The target is a response regulator from Anaerolineae, possibly a single domain of it.

Target sequence: MLNQHSRPKRILIVDDEPTLVFFLKQALQEAQLAYVVDGASSGEEALTKLTYNIYDLLVTDLKMPGISGFTLVEVARSLHPTINVILMTAFGSREVQDESEQLKVNGYLIKPFPIAQLQEMIREILMIKELPSPSLTAERNYPPLSPR

Starting minibinder sequence: NKIMAAFELQKPMIYSIMDEYYPMAKKEGWSKEKGFNKFMKQYVAYFLPGATEEEKKKLRKEFKKMYDEVAAIADQ

This is the structural model for those sequences.
């Protein structure tokens, strides 16, 4: 019986605004049980996580104080050659778009973006449609949302 | 009016997210006011896009009531 034959896909979200990282983690985790979402609020924190953990997808802001998203993408690909990359950017010029193309990323989003757009992009890039479980039913076990 | 309807539908989720967010905001060292303002700004931008300034004022009142409620429970 192949109950845990493959590991859930792991996603790292990086942005220097901790509230945004928190919201994206919550939105992605509640929408899907096929992947695990982690976050970092700085390039330095992200670099540490990339060094000590395996990730299938990096979702990072390009412009951050300190270690930039550009540097993170280069390091991530050096450490994890098969890692996929989505950039988040405040589109303001063709120079930013050209940098995104130069990095050969798997997708990019202009902030603010609809959460559903990120969710669909992740599913397409990681190919997480429906994972059959011959012996187990895949269930979403969300706690009930209750008003206060 | 679409924004306010979406807010009402999302309200139970907003409470759940606030319950997890508030401890993180305290760990960041933010005052209750600063944590609330960041929550409100990012939530509206990403989950209630297109809100007019008038709708944002209404949402702020509702979000503040919810956030104060969450904070009061967490701080007892």
């Amino acid at each position: 019986m192949l109950n845990q034959h493959s590991r859930p896909k792991r996603i790292l979200i990086v942005d220097d605004e901790p509230t945004l990282v928190f919201f994206l983690k919550q939105a992605l985790q509640e929408a899907q049980l096929a992947y695990v979402v982690d976050g970092a609020s700085s390039g330095e924190e992200a670099l540490t996580k990339l060094t000590y953990n395996i990730y299938d997808l990096l979702v990072t802001d390009l412009k951050m104080p300190g270690i930039s998203g550009f540097t993170l993408v280069e390091v991530a690909r050096s450490l994890h050659p098969t890692i996929n990359v989505i950039l988040m950017t405040a589109f303001g010029s063709r120079e930013v778009q050209d940098e995104s193309e130069q990095l050969k990323v798997n997708g990019y989003l202009i902030k603010p973006f609809p959460i559903a757009q990120l969710q669909e992009m992740i599913r397409e890039i990681l190919m997480i449609k429906e994972l059959p479980s011959p012996s187990l039913t895949a269930e979403r076990n969300y706690p009930p949302l209750s008003p206060r | 009016n679409k924004i306010m309807a979406a807010f009402e539908l999302q309200k139970p989720m907003i409470y759940s997210i606030m319950d997890e967010y508030y401890p993180m905001a305290k760990k960041e060292g933010w005052s209750k006011e600063k944590g609330f303002n960041k929550f409100m700004k990012q939530y509206v931008a990403y989950f209630l896009p297109g809100a007019t300034e008038e709708e944002k004022k209404k949402l702020r009142k509702e979000f503040k009531k919810m956030y104060d409620e969450v904070a009061a429970i967490a701080d007892q």

Every structure and outcome described here is a model's prediction, and none comes from an experiment.

## Variant 1: position 17

From what the model says, tyrosine in place of the binder's Ile17 likely diminishes binding greatly compared with the starting design, our first reference. Ile17, on helix 1, rests against the target's Phe22 and Phe23. With tyrosine, the binder cannot be placed confidently, so there are no new contacts to inspect. The larger ring may not fit beside the two phenylalanines. Ile17 stays.

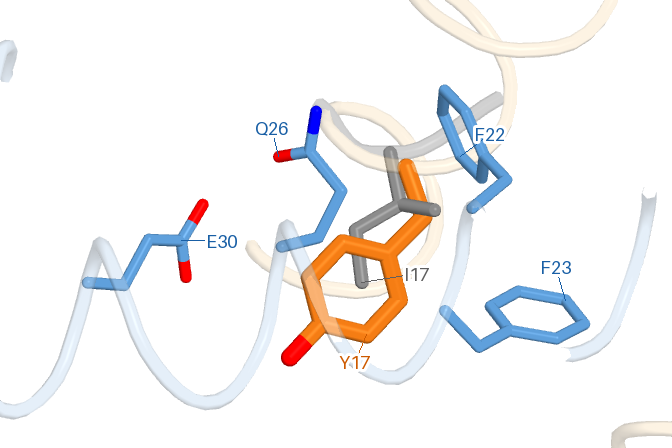
Tyrosine (orange) in place of binder Ile17 (gray), laid onto the reference's pose, with target residues in blue, including Phe22 and Phe23. The close-ups each come from a single predicted structure, whose polar contacts are dashed; the description keeps to bonds found in a majority of the models.

## Variant 2: position 16

With glutamate in place of Ser16 on binder helix 1, the predicted complex is tighter than the reference's. The serine only grazes the target's Glu30, whereas the glutamate brushes its Leu145, Ser146 and Pro147. Elsewhere, binder Phe47 loses contact with target Ala27. Such light contacts do not explain the gain. This variant becomes the reference.

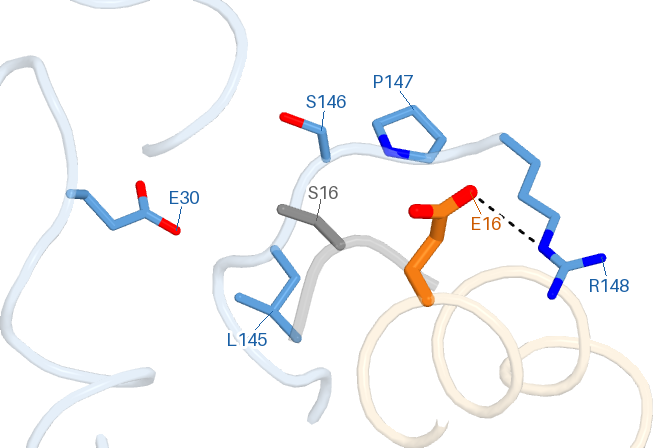
Glutamate in place of binder Ser16, with target Glu30 and Leu145 through Arg148.

## Variant 3: positions 9 and 21

Methionine in place of Leu9 and serine in place of Tyr21, both on binder helix 1, merit a look because together they are predicted to impair binding severely. Position 9 makes no lasting target contact with either side chain. Tyr21, however, hydrogen-bonds to target Thr19 and lies against Thr19 and Phe22, and serine keeps none of this.

The binder shifts, picking up other contacts but losing its Glu20 hydrogen bond to target Gln26 and the packing of its Glu28 and Trp30 against target Pro18. The missing tyrosine is the likelier cause, although the edits are not tested separately. Neither is kept.

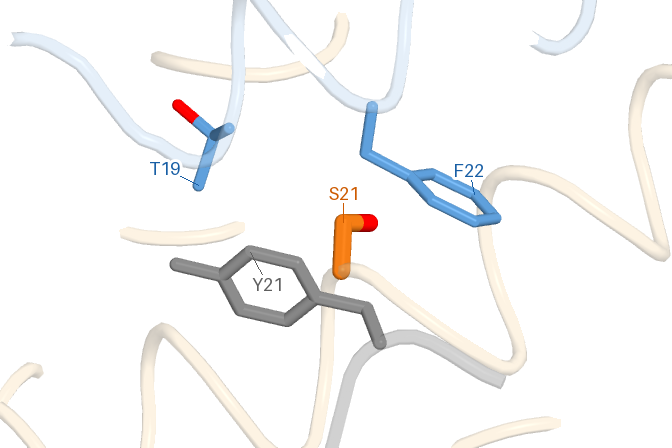
Serine in place of binder Tyr21, with target Thr19 and Phe22.

## Variant 4: positions 21 and 28

With arginine in place of Tyr21 and serine in place of Glu28, the binder is expected to lose much of its affinity. In the reference, these helix 1 residues cover neighboring parts of the target: the tyrosine meets Thr19 and Phe22, and the glutamate meets Pro18. The variant has no reliable pose. A flexible, charged arginine may be a poor substitute for an aromatic ring, but the serine could also contribute. The reference stands.

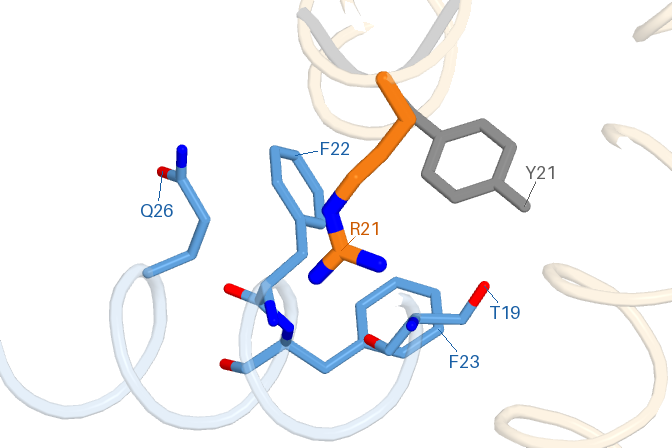
Arginine in place of binder Tyr21, laid onto the reference's pose, with target Thr19, Phe22, Phe23 and Gln26.

## Variant 5: position 17

Built from the reference carrying Glu16, the variant with tyrosine in place of Ile17 is predicted to be by far the weaker binder. Here the isoleucine touches the target's Pro143 and Leu145 as well as Phe22 and Phe23. Tyrosine again leaves the binder's placement uncertain, consistent with a space too confined for its ring. The edit is dropped.

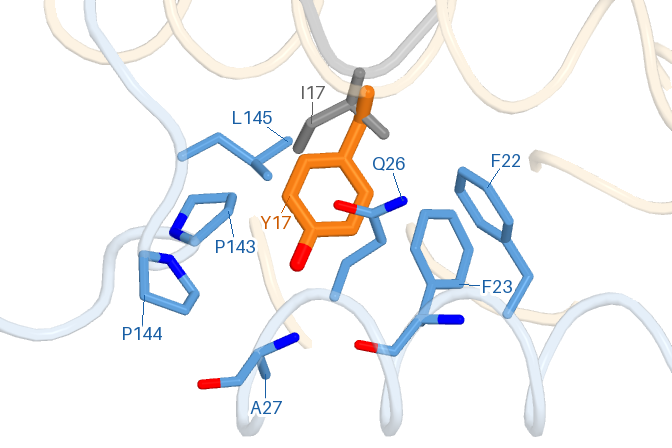
Tyrosine in place of binder Ile17, laid onto the reference's pose, with target residues including Phe22, Phe23, Pro143 and Leu145.

## Variant 6: positions 45 and 72

The binder with proline in place of Ala45 and lysine in place of Ala72 falls far short of the reference in predicted binding. Ala45, on helix 2, sits against target Pro112, while Ala72, on helix 3, has no consistent contact with the target. No dependable complex emerges for the variant. Proline lacks the backbone amide hydrogen that a helix uses for hydrogen bonding, so it may distort helix 2, though the lysine cannot be ruled out. Both alanines stay.

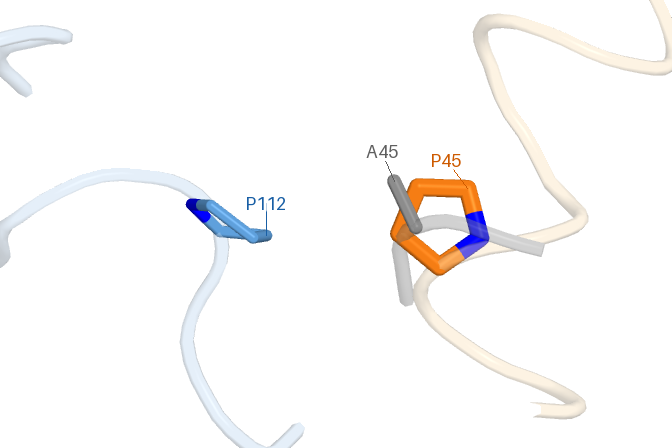
Proline in place of binder Ala45, laid onto the reference's pose, with target Pro112.

## Variant 7: position 20

According to the model, isoleucine in place of the binder's Glu20 likely weakens binding sharply. This helix 1 glutamate does two jobs, leaning on target Phe22 and hydrogen-bonding to target Gln26. An isoleucine side chain cannot form that bond, which may account for the loss, but there is no trustworthy pose to check. Glu20 is retained.

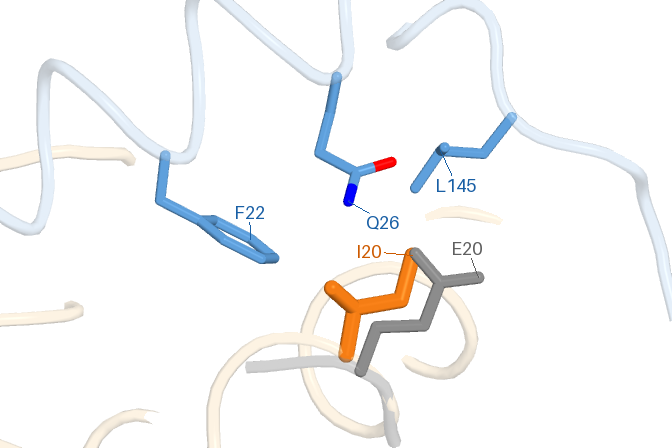
Isoleucine in place of binder Glu20, laid onto the reference's pose, with target Phe22, Gln26 and Leu145.

## Variant 8: positions 16 and 38

When the binder bears aspartate in place of Glu16 and serine in place of Lys38, the modelled complex is far tighter than the reference's. Position 16 remains peripheral: the glutamate skims target Leu145 through Pro147, and the aspartate only Ser146. On helix 2, position 38 trades a salt bridge with target Glu17 for a hydrogen bond to target Thr19. Binder Ile17 also loses contact with target Phe23.

A short serine gives up less freedom on binding than a long lysine, so the trade could be favorable, but neither edit can be credited alone. Both pass into the new reference.

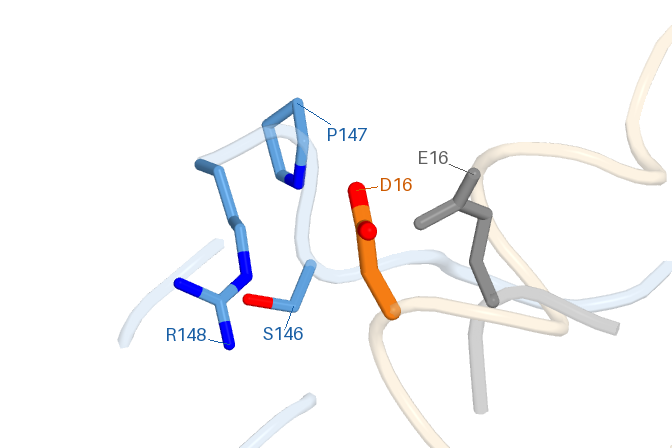
Aspartate in place of binder Glu16, with target Ser146, Pro147 and Arg148.

## Variant 9: positions 17 and 38

Tyrosine in place of the binder's Ile17, with lysine in place of its Ser38, deserves attention because the pair greatly impairs predicted binding. The edits remove the isoleucine that meets target Phe22 and the serine that bonds to target Thr19, and the model settles on no clear arrangement. Tyr17 alone has the same effect in earlier references, making it the main suspect. Neither edit carries forward.

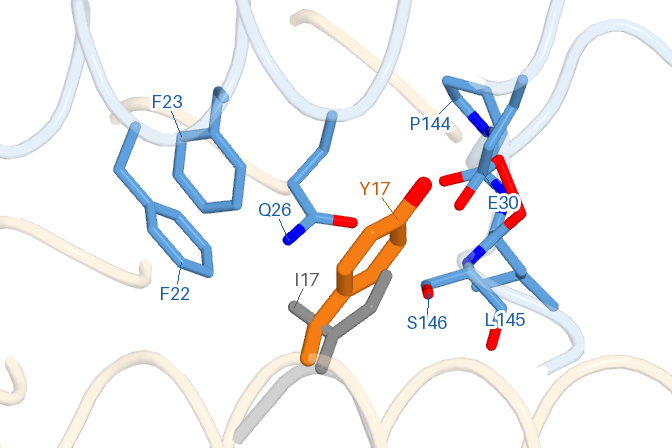
Tyrosine in place of binder Ile17, laid onto the reference's pose, with target residues including Phe22, Phe23, Gln26 and Leu145.

## Variant 10: positions 38 and 42

With lysine in place of Ser38 and tyrosine in place of Gln42, both on helix 2, the binder is expected to keep roughly the reference's affinity. The pose moves, and the serine's hydrogen bond to target Thr19 gives way to a salt bridge with target Glu17 and packing against both. Gln42 contacts the target's Thr19 and Phe23, and tyrosine adds its Glu17 and Leu20.

More contact need not mean better predicted binding. The two edits may offset each other, or each may matter little. The reference is unchanged.

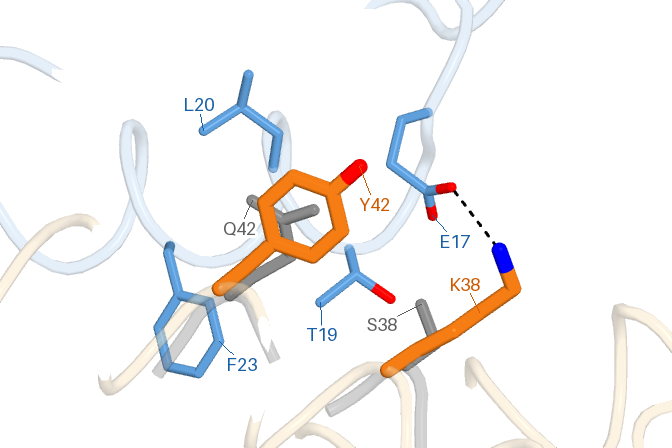
Tyrosine in place of binder Gln42 and lysine in place of binder Ser38, with target Glu17, Thr19, Leu20 and Phe23.

## Variant 11: positions 28 and 43

Putting glutamine in place of Glu28 and alanine in place of Tyr43 in the reference gives what is predicted to be a much weaker binder. Position 28 goes from resting on target Pro18 to scarcely reaching it. On helix 2, Tyr43 spans the target's Phe23 and Pro143, while alanine keeps only Phe23. The binder repositions, and its Met13 leaves target Leu145. Losing the bridging ring plausibly matters most, though the edits' effects cannot be separated. Both are discarded.

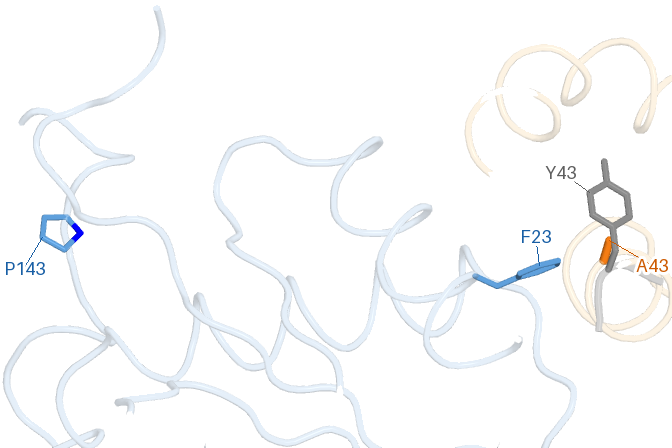
Alanine in place of binder Tyr43, with target Phe23 and Pro143.

## Variant 12: position 21

With phenylalanine in place of Tyr21, the binder underperforms the reference in computed binding. The ring still lies against the target's Thr19 and Phe22, and binder Ile17 regains target Phe23, but the hydrogen bond from position 21 to Thr19 is gone. Because the edit removes only a hydroxyl, it offers fairly direct evidence that this bond contributes. Tyr21 stays.

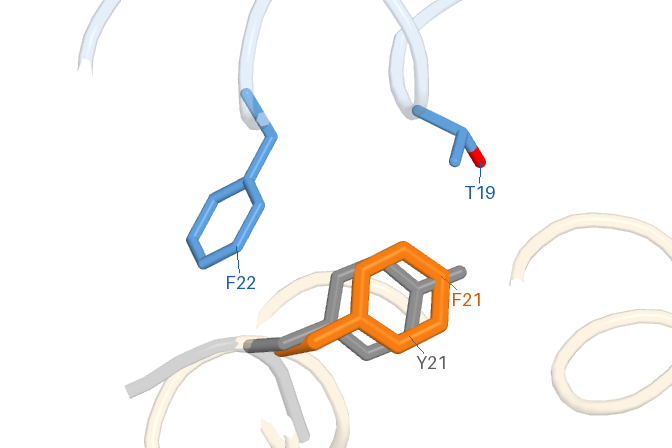
Phenylalanine in place of binder Tyr21, with target Thr19 and Phe22.

## Variant 13: position 46

The model suggests that phenylalanine in place of Tyr46, on binder helix 2, diminishes binding. The tyrosine nestles among the target's Leu20, Pro112, Phe113 and Ile115, and phenylalanine exchanges Pro112 for target Leu24. As the pose adjusts, binder Gln42 gains target Leu20 and binder Met13 loses target Leu145. Although the hydroxyl has no evident hydrogen bond to the target, it may help position the ring in this nonpolar patch. The edit is not kept.

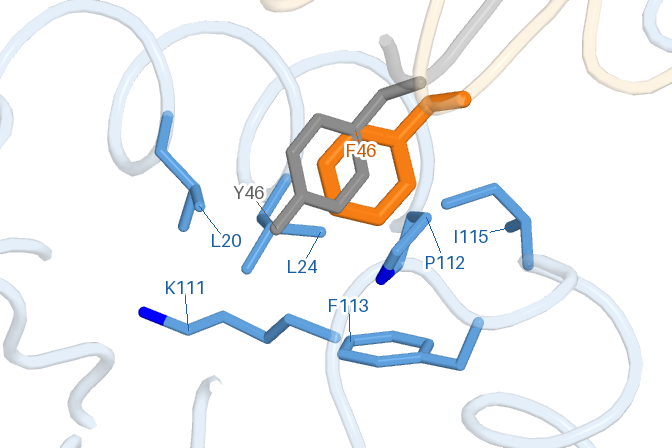
Phenylalanine in place of binder Tyr46, with target residues including Leu20, Leu24, Pro112, Phe113 and Ile115.

## Variant 14: position 46

With valine in place of the binder's Tyr46, the complex is predicted to be looser than the reference's. On the target, valine keeps Ile115 and reaches Phe23 but gives up Leu20, Pro112 and Phe113. The binder settles differently: among other changes, its Phe47 moves from target Ile115 to Ala27, and its Pro49 meets target Pro114. Valine is probably too small to fill the tyrosine's space. Tyr46 remains.

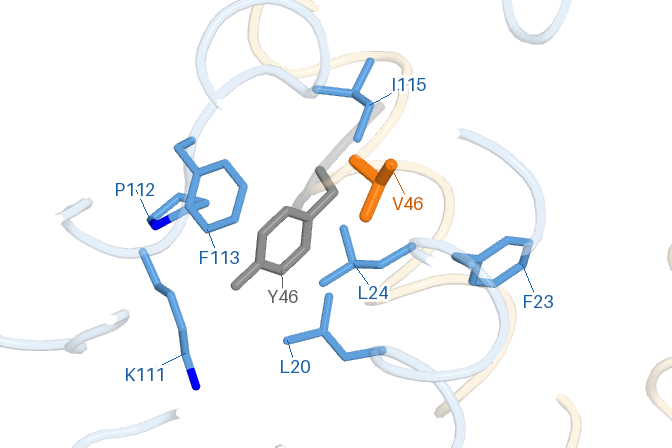
Valine in place of binder Tyr46, with target residues including Leu20, Phe23, Pro112, Phe113 and Ile115.

## Variant 15: position 10

Asparagine in place of Gln10, on binder helix 1, is worth a look because it leaves predicted binding about where it is. The glutamine lies against the target's Pro143 and Leu145, whereas the shorter asparagine, in a shifted pose, only skims its Asn141 and Pro143. The glutamine's packing on this loop therefore seems dispensable. The reference keeps Gln10.

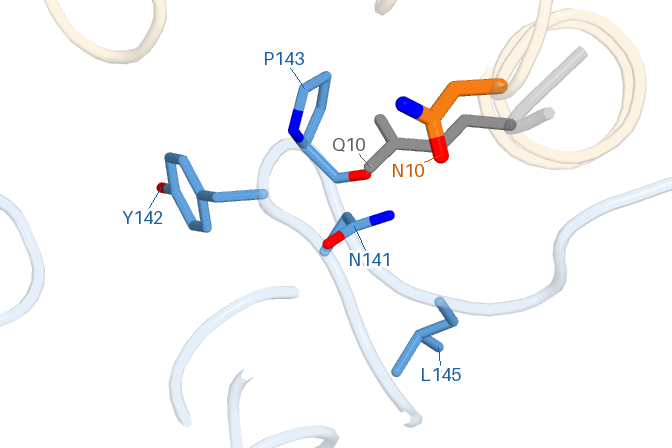
Asparagine in place of binder Gln10, with target Asn141, Tyr142, Pro143 and Leu145.

## Variant 16: position 30

With lysine in place of Trp30, in the loop after helix 1, the binder is expected to lose affinity. The tryptophan covers target Pro18, while lysine instead forms a salt bridge with target Glu17. Among other rearrangements, binder Ser38 still touches target Thr19 but no longer hydrogen-bonds to it. The new charge pair apparently does not repay the lost packing and hydrogen bond. Trp30 is retained.

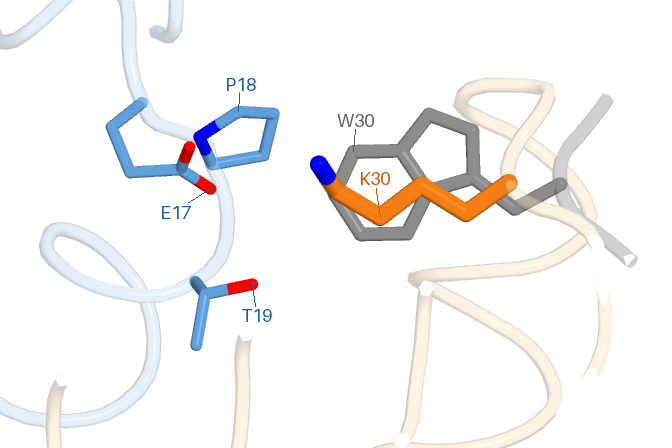
Lysine in place of binder Trp30, with target Glu17, Pro18 and Thr19.

## The final design and what the target wants

The best design overall is variant 8, with aspartate in place of the starting Ser16 and serine in place of Lys38. It is predicted to bind far better than the start, and its interface is modelled with confidence.

Final sequence: NKIMAAFELQKPMIYDIMDEYYPMAKKEGWSKEKGFNSFMKQYVAYFLPGATEEEKKKLRKEFKKMYDEVAAIADQ

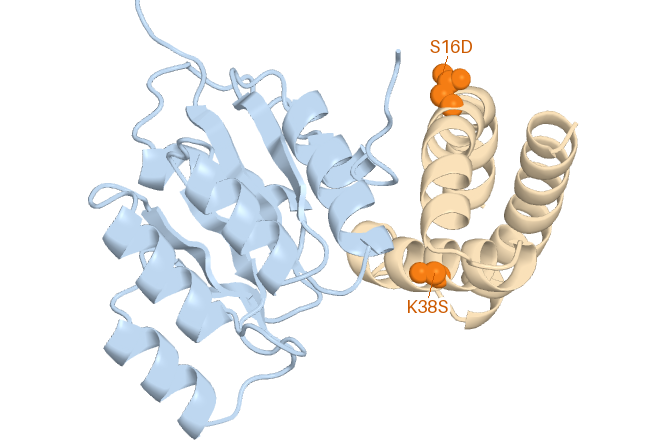
The whole final complex, with the target in pale blue, the binder in pale orange and the binder's Asp16 and Ser38 side chains as orange spheres.

The predictions favor a binder that covers the target's helix from Pro18 to Gln26 with close-fitting side chains and well-placed hydrogen bonds. On binder helix 1, that means isoleucine at 17 against target Phe22, glutamate at 20 bonding to target Gln26, and tyrosine at 21 bonding to target Thr19. In the following loop, they favor tryptophan at 30 over target Pro18.

On binder helix 2, Phe39, Gln42, Tyr43 and Phe47 surround target Phe23, and position 46 does best with tyrosine among the target's Leu20, Pro112, Phe113 and Ile115. An acidic residue is favored at binder position 16, with aspartate there and serine at 38 the best pairing tried.

The predictions argue against tyrosine at binder position 17, isoleucine at 20, lysine at 30, and removing the hydroxyl or ring at 21 or 46. Less certainly, since they come with other edits, they also discourage alanine at 43 and proline at 45. A salt bridge to target Glu17 appears optional, as the best design has none.